# Side-chain swaps in a minibinder against signal peptidase I

The starting design was a 64-residue minibinder modelled with two helices lying across strands and loops of its target, signal peptidase I from Streptosporangiaceae. All structures and binding outcomes described here were computed, and none was measured.

Target sequence, possibly a single domain of the protein: MEFSYIALGSLCLAFTFGVLRRKFGVVHVHGPSMYPHLNAGDRVIIARRPSNYVRGDVVVITRPDSPGQLIKRIAAVAGDRFPGGLEAVPPNHVFVLGDNLPSSMDSRHFGFVPMDRVVGRMIRRLTI

Starting binder sequence: SAAILASMRAEQIALADYIEEAVESGKYSPEYIEELIARLDNKDPKYDRMKAYFEGKTPPPPPQ

The predicted pose of the binder on its target:
Amino acid sequence: MEFSYIALGSLCLAFTFGVLRRKFGVVHVHGPSMYPHLNAGDRVIIARRPSNYVRGDVVVITRPDSPGQLIKRIAAVAGDRFPGGLEAVPPNHVFVLGDNLPSSMDSRHFGFVPMDRVVGRMIRRLTI
Amino acid sequence: SAAILASMRAEQIALADYIEEAVESGKYSPEYIEELIARLDNKDPKYDRMKAYFEGKTPPPPPQ
Repeated sequence: MEFSYIALGSLCLAFTFGVLRRKFGVVHVHGPSMYPHLNAGDRVIIARRPSNYVRGDVVVITRPDSPGQLIKRIAAVAGDRFPGGLEAVPPNHVFVLGDNLPSSMDSRHFGFVPMDRVVGRMIRRLTI
Repeated sequence: SAAILASMRAEQIALADYIEEAVESGKYSPEYIEELIARLDNKDPKYDRMKAYFEGKTPPPPPQ
């Protein structure tokens, strides 16, 4: 009985680590904020935990106030000067925008995004 | 011709669906997934030749 619980606990940890270590995921695009480059209904492949993020990368981020995810484009990374000002992006943060500026809630509204909220980088759109 | 281009797009759609299933299954190595993605980008020389044919640049590919 005790051996069974230890074995079950080990399997749970291995499964959790396996899921957390998965390099790729598929994300479905909702809403208009990345129009015209991504449309609602598009599917994208993301790479989790890449070695770096750069300006222009499309990223998936977690919402701070609800379940779900957002897809946005990195406009500035740590050390970059913020456009139109002298403010620099803090360490371990990014500044993100939707490609459809009028229809996007992004860093103009919620500020810099800490890296622990960045799920991954889009590497390929699966929808033509 | 439009019919041939539609058939090529159907093949790309089917490959995209297969890649989604492969990624979501968790069964395949990152290297294999990267290979599948490269096929979608038309890195297979057969696809490049067929694409050039439909754009009027080369003779038709050999029969399969």

On the binder's first helix, Ala16 and Ile19 rested against target Leu126, Arg9 against Ile128, and Val23 across Phe24, Gly25 and Val26. Binder Asp17 and Glu20 formed salt bridges with target Arg43. On the second helix, binder Ile33 and Glu34 met target Phe24, while Ile37 lay against target Ile45 and Arg124. Binder Glu34 and Asp41 paired with target Lys23 and Arg124, respectively.

## Design 1: I4T + P30D

The binder received I4T + P30D, and the predicted outcome was better binding. Binder position 4 had no lasting contact with the target before or after. Asp30, like the proline it replaced, lay against target Lys23, where a negative charge may be welcome.

The binder also shifted: its Ile13 reached target Ile128 and its Ile37 reached Phe24, while its Glu24 lost hydrogen bonds to Arg22 and Val26 and its Leu40 left Leu126. Neither swap could be credited alone. Both were kept, making this the working design, the base for further swaps and comparisons.

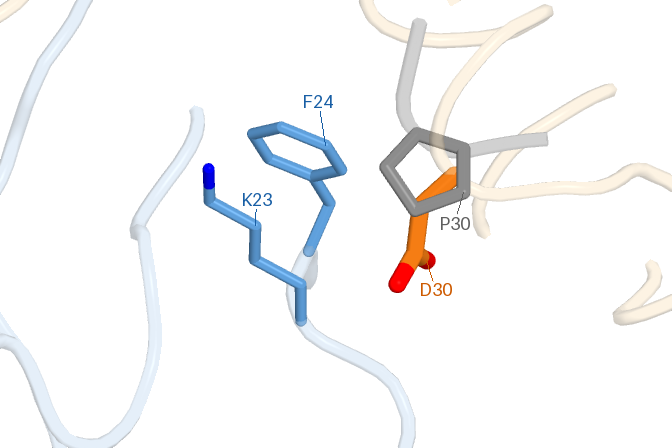
P30D beside target Lys23 and Phe24, with the old side chain gray, the new one orange and target residues blue. Each close-up shows one of several predicted models, with close polar atoms joined by dashes; the text counts only contacts that most of the models share.

## Design 2: E20Q

Under E20Q, predicted binding was worse. Binder Glu20 had touched target Val26, hydrogen-bonded to His28 and formed a salt bridge with Arg43. In a shifted pose, glutamine stayed against Val26 but lost His28 and held Arg43 through a hydrogen bond only. The two side chains are similar in size, so the weaker polar network was the likely cost. The swap was dropped.

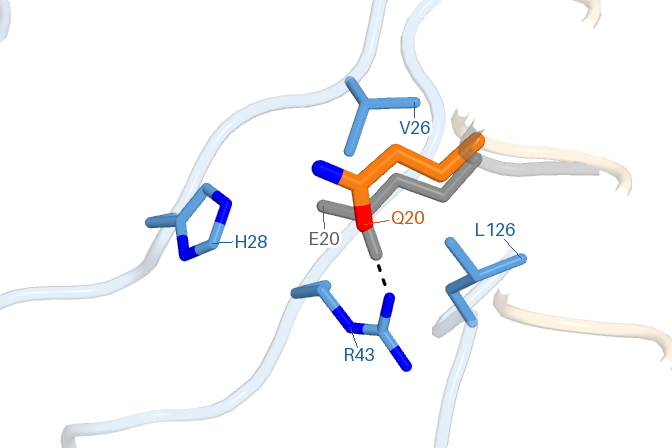
E20Q with target Val26, His28, Arg43 and Leu126.

## Design 3: I19L + E24R

The I19L + E24R variant showed greatly reduced binding in the prediction. Binder Ile19 had rested on target Leu126, and binder Glu24 on target Val26. The variant could not be placed reliably, so its contacts were unknown. Arginine may have been unwelcome on an already basic surface, or leucine's different branching may have fitted poorly. Neither swap was kept.

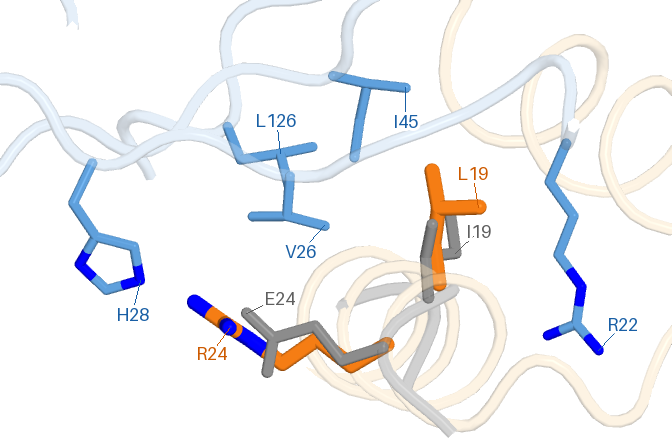
I19L + E24R with target Arg22, Val26, His28, Ile45 and Leu126.

## Design 4: G26Q + I37V

Carrying G26Q + I37V, the modelled complex appeared far less stable than that of the working design. Binder Gly26, in a loop, had only grazed target Arg22, whereas binder Ile37 had sat against target Phe24 and Ile45. No trustworthy arrangement emerged for the variant. Valine offers that hydrophobic patch one carbon fewer, and replacing glycine restricts how a loop can turn, so either could have contributed. Both were discarded.

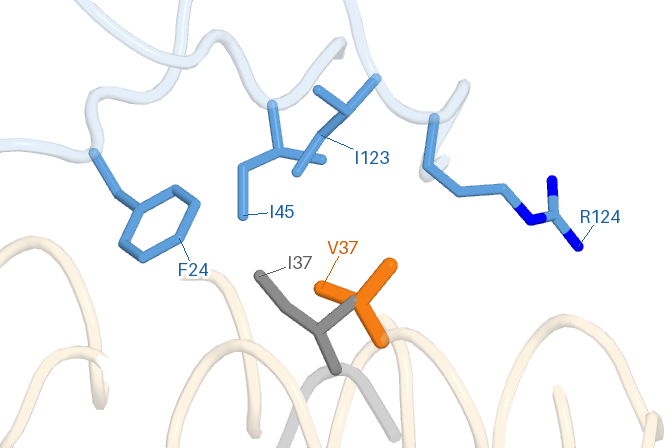
I37V with target Phe24, Ile45, Ile123 and Arg124.

## Design 5: E20M + D41T

Set against E20M + D41T, the working design was predicted to be much the better binder. Binder Glu20 had engaged target Val26, His28 and Arg43, and binder Asp41 had paired with target Arg124. The variant's position was too uncertain to read contacts from, but neither methionine nor threonine can form a salt bridge. Removing a charged anchor from each helix at once plausibly explained the decline, and the pair was dropped.

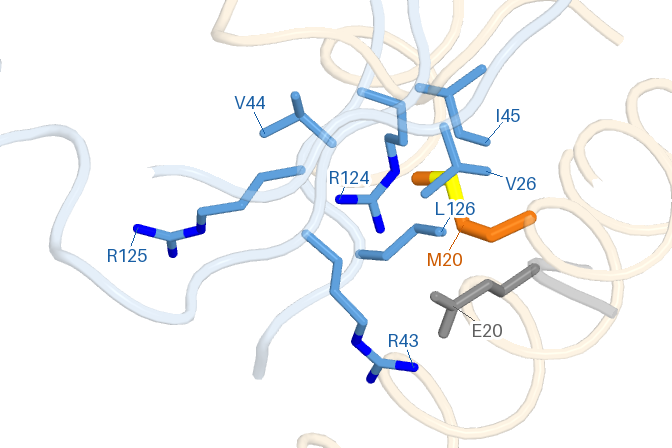
E20M, laid onto the earlier design's pose, with target residues including Val26, Arg43, Ile45 and Leu126.

## Design 6: L40E

As far as predicted binding went, L40E was detrimental. Binder Leu40 had leaned on target Arg124. A glutamate might seem a natural partner for arginine, yet the variant found no dependable placement. Arginine also has a hydrocarbon stem, and leucine may have supplied nonpolar contact that a second acid beside binder Asp41 could not replace. Leu40 stayed.

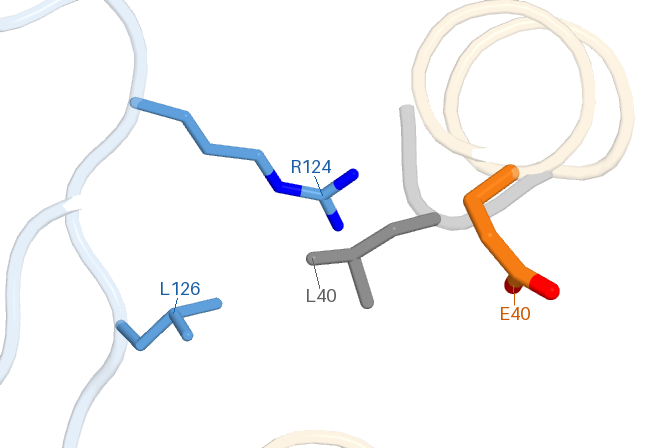
L40E with target Arg124 and Leu126.

## Design 7: D41N

The swap D41N was made, and the computed outcome was an improvement in binding. Binder residue 41 exchanged its salt bridge with target Arg124 for a hydrogen bond, which asparagine's amide can make at about the same reach. Elsewhere, binder Arg9 gained a hydrogen bond to the backbone of target Ile128. That bond may have helped, since the local exchange did not obviously explain the gain. Asn41 joined the working design.

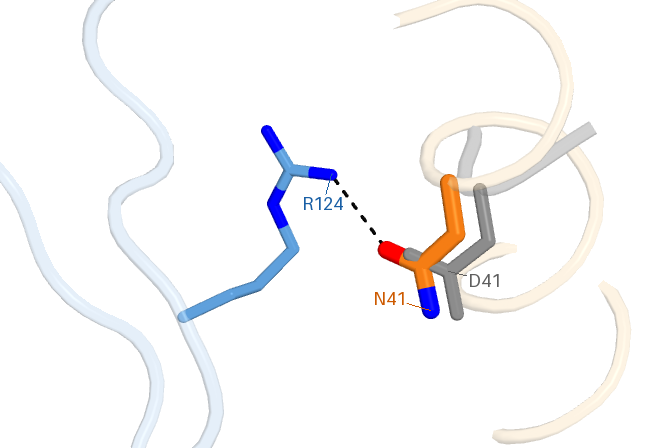
D41N beside target Arg124.

## Design 8: P45E + P63Y

Under P45E + P63Y, modelled binding was better. Binder position 45, in the second helix, had no persistent target contact with either side chain. In the binder's tail, Pro63 had touched target Pro36, while Tyr63 found no regular partner.

Binder Ile37 gained contact with target Ile123. Meanwhile, binder Arg9 lost its hydrogen bond to target Ile128, and binder Tyr53 lost contacts with target His37 and Arg73. Removing a helical proline may have let the second helix settle better, but the two swaps were not separated and the contacts gave no clear explanation. Both were carried forward.

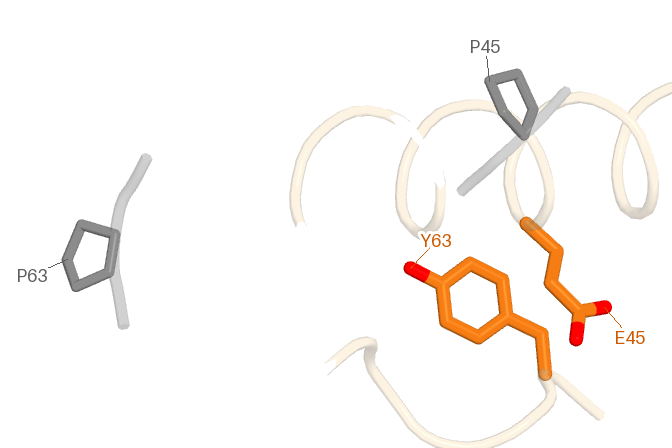
P45E + P63Y, with the old binder laid onto the new pose and no target residue near enough to draw.

## Design 9: E20Q

The E20Q variant of the updated working design showed essentially unchanged predicted binding. Binder Gln20 again kept contact with target Val26 and replaced the Arg43 salt bridge with a hydrogen bond. Unlike in design 2, Glu20 had no hydrogen bond to target His28 to lose, which may be why the same swap was now tolerated. Glu20 was retained.

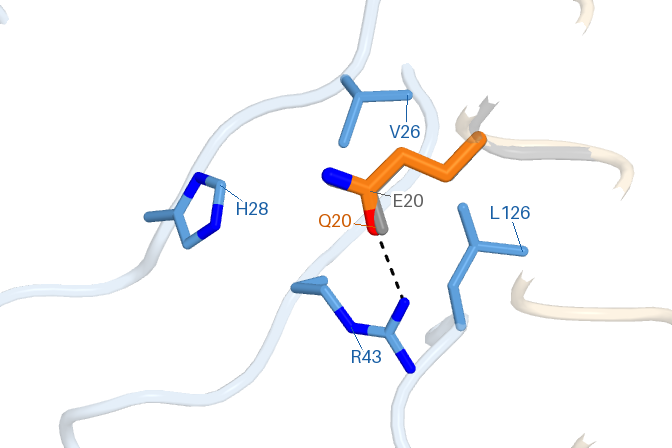
E20Q among target Val26, His28, Arg43 and Leu126.

## Design 10: N41D

Carrying N41D, the modelled complex appeared about as stable as that of the working design. This reversal restored the salt bridge to target Arg124, while binder Ile37 lost touch with target Ile123. Read alongside design 7, it suggested that either short polar side chain could serve Arg124, and that asparagine's advantage depended on the rest of the binder. Asn41 stayed.

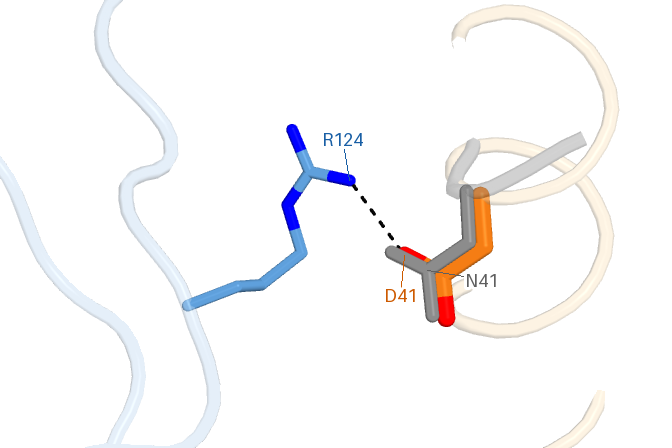
N41D beside target Arg124.

## Design 11: A16K + D17S

Compared with A16K + D17S, the working design was expected to remain the better binder. Binder Lys16 kept alanine's contacts with target Leu126 and Ile128 but brought a positive charge close to Arg124. Binder Ser17 lost the salt bridge that aspartate had made with target Arg43. Nearby, binder Gln12 left target Ile128, and binder Glu20 took over from Ile19 in touching target Leu126. Repulsion, crowding and the missing salt bridge were all plausible costs. Neither swap was adopted.

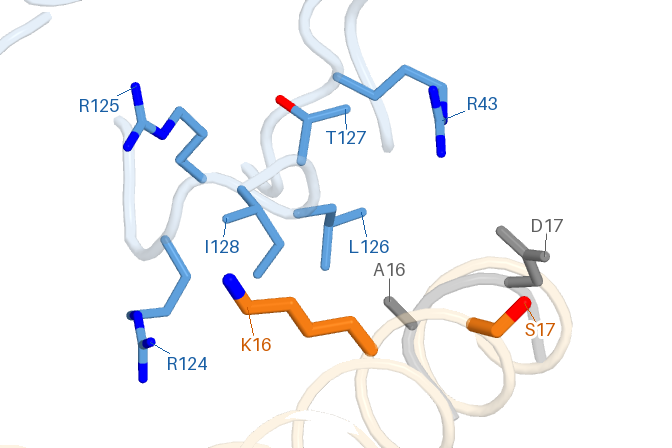
A16K + D17S with target Arg43 and the stretch from Arg124 to Ile128.

## Design 12: I37L

For predicted binding, I37L was roughly neutral. Binder Leu37 held on to target Phe24, Ile45 and Arg124, losing only Ile123. Leucine has the same volume as isoleucine and apparently covered enough of this largely hydrophobic patch despite its different branching. The working design kept Ile37.

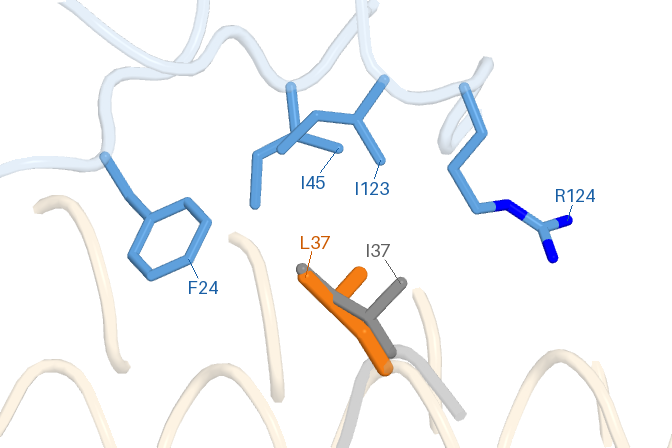
I37L with target Phe24, Ile45, Ile123 and Arg124.

## Design 13: I13A + S29P

The binder was given I13A + S29P, with no appreciable change in computed binding. Binder Ala13 still reached target Ile128, suggesting that this contact did not need isoleucine's bulk. Binder position 29, in the loop between the helices, made no sustained contact as serine or proline. The pair was not carried forward.

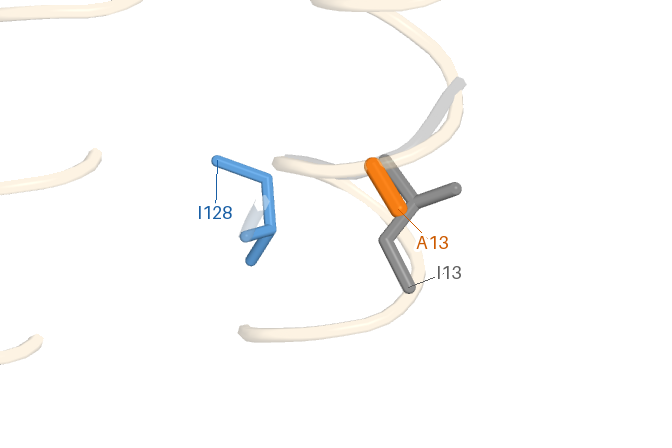
I13A beside target Ile128.

## Design 14: D30L + E34L

Under D30L + E34L, predicted binding was far worse. Binder Leu30 still lay against target Lys23 and Phe24, and binder Leu34 kept Phe24 but could not form the salt bridge with Lys23. Binder Gly26 also lost a backbone hydrogen bond to target Arg22, and binder Ile37 came away from Phe24. Replacing two acids with hydrocarbon probably suited the target's basic loop poorly, even with a phenylalanine next door. Both swaps were rejected.

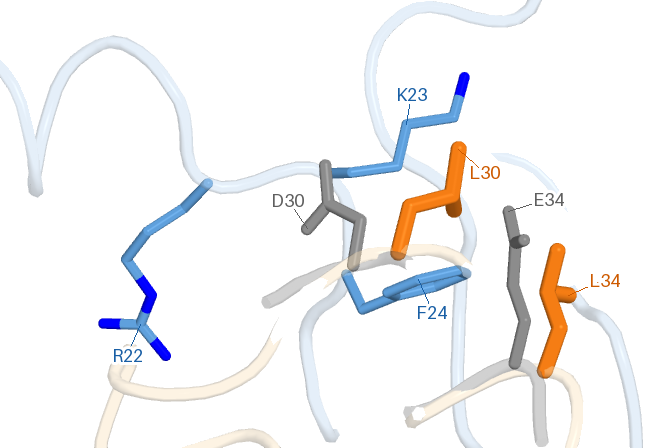
D30L + E34L with target Arg22, Lys23 and Phe24.

## Design 15: Y28W

The Y28W variant showed about the same modelled binding as the working design. Binder Tyr28 had only brushed target Arg22, and tryptophan made no consistent contact. A larger ring seemingly had little to offer at this peripheral loop position, and Tyr28 remained.

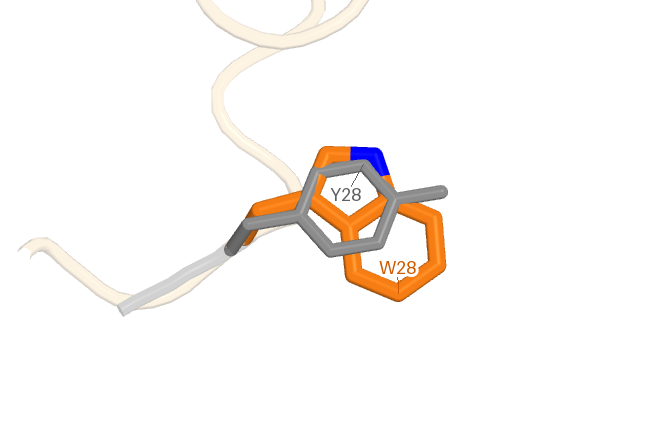
Y28W, with no target residue near enough to draw.

## Design 16: A16H + S29N

Carrying A16H + S29N, the predicted complex appeared much less stable than that of the working design. Binder His16 kept the contacts with target Leu126 and Ile128, added Thr127 and hydrogen-bonded to the Leu126 backbone. Binder Asn29 came just within reach of target Arg22.

However, binder Gln12, Ile19 and Ile37 lost target Ile128, Leu126 and Ile123, respectively. The larger residue at position 16 may have made its own contacts by propping its neighbours away, although a role for Asn29 could not be excluded. Neither swap was kept.

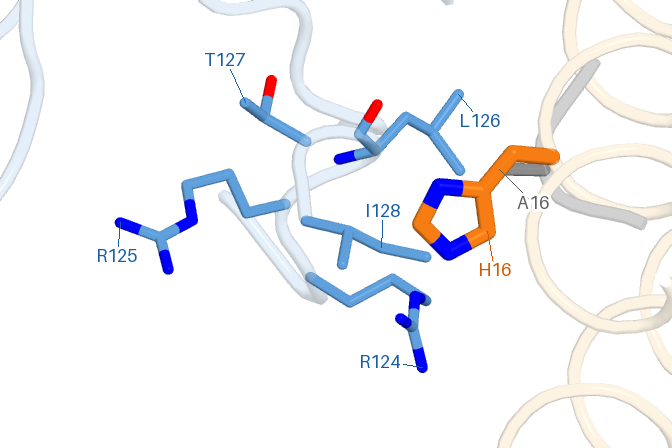
A16H along target Arg124 to Ile128.

## Design 17: Q12F + A16V

Set against Q12F + A16V, the working design was predicted to bind far better. Binder Gln12 had rested on target Ile128, whereas Phe12 only skimmed Arg124 and Thr127. Binder Val16 kept target Leu126 but lost Ile128. Binder Ile19 again parted from target Leu126, and binder Ile37 from target Ile123.

Every larger residue tried at position 16 coincided with that loss at Ile19, pointing to limited room, though each came with a second swap. This pair was dropped.

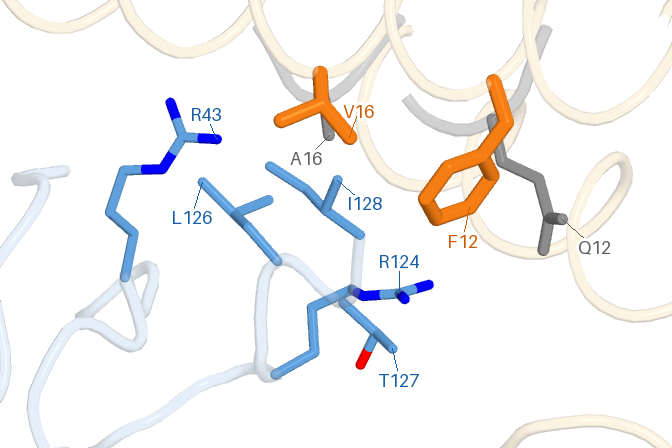
Q12F + A16V with target Arg43, Arg124, Leu126, Thr127 and Ile128.

## Design 18: E34Q

As far as computed binding went, E34Q was about neutral. Binder Gln34 stayed against target Phe24 and gave up the salt bridge with Lys23. That bridge therefore seemed dispensable while binder Asp30 remained nearby, and its loss alone was unlikely to explain design 14. Glu34 was retained.

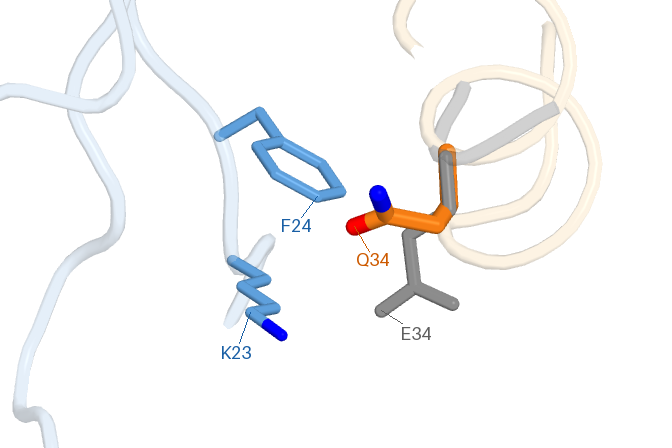
E34Q with target Lys23 and Phe24.

## Design 19: E34D

The swap E34D was made, and predicted binding was essentially unchanged. Although one carbon shorter, binder Asp34 preserved both the salt bridge with target Lys23 and the contact with Phe24. Lysine's flexibility may have absorbed the difference in reach. The working design stayed as it was.

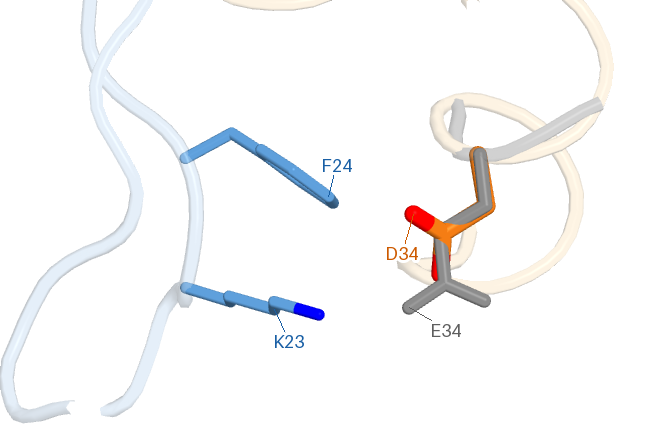
E34D with target Lys23 and Phe24.

## The final design

The best design overall was design 8, carrying I4T + P30D + D41N + P45E + P63Y. It was predicted to bind far better than the starting design, and its interface was modelled with confidence.

Final binder sequence: SAATLASMRAEQIALADYIEEAVESGKYSDEYIEELIARLNNKDEKYDRMKAYFEGKTPPPPYQ

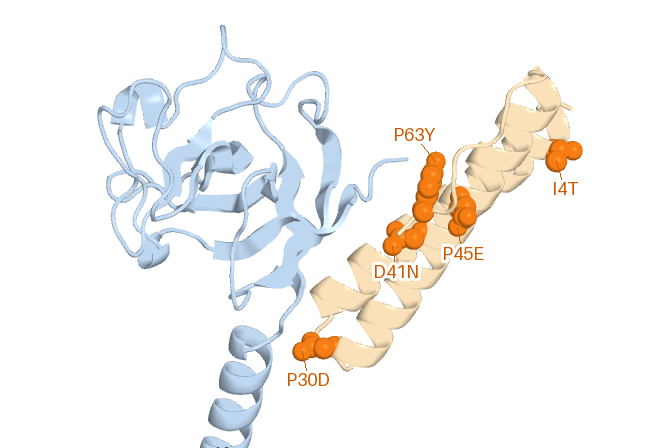
The whole final complex, with the target pale blue, the binder pale orange and side chains that differ from the start as orange spheres.

## What this target wants from a binder

The predictions favored a close-fitting nonpolar centre. On the first helix, binder Ala16 and Ile19 covered target Leu126, binder Val23 lay across target Phe24 to Val26, and binder positions 9, 12, 13 and 16 surrounded target Ile128. On the second, binder Ile33 met target Phe24, isoleucine or leucine at position 37 covered Phe24 and Ile45, and binder Leu40 lay against target Arg124.

Around that centre, they favored acidic or polar partners for the target's basic residues: binder Asp17 and Glu20 for Arg43, binder Asp44 and an asparagine or aspartate at position 41 for Arg124, and binder Asp30 with glutamate, aspartate or glutamine at position 34 for Lys23. Single salt bridges could sometimes be spared, but glutamate was the safer choice at position 20.

The clearest thing to avoid, on these predictions, was glutamate in place of binder Leu40. Paired swaps, whose members could not be judged separately, also argued against enlarging Ala16, removing both acids at positions 20 and 41 or at 30 and 34, and making either I19L + E24R or G26Q + I37V.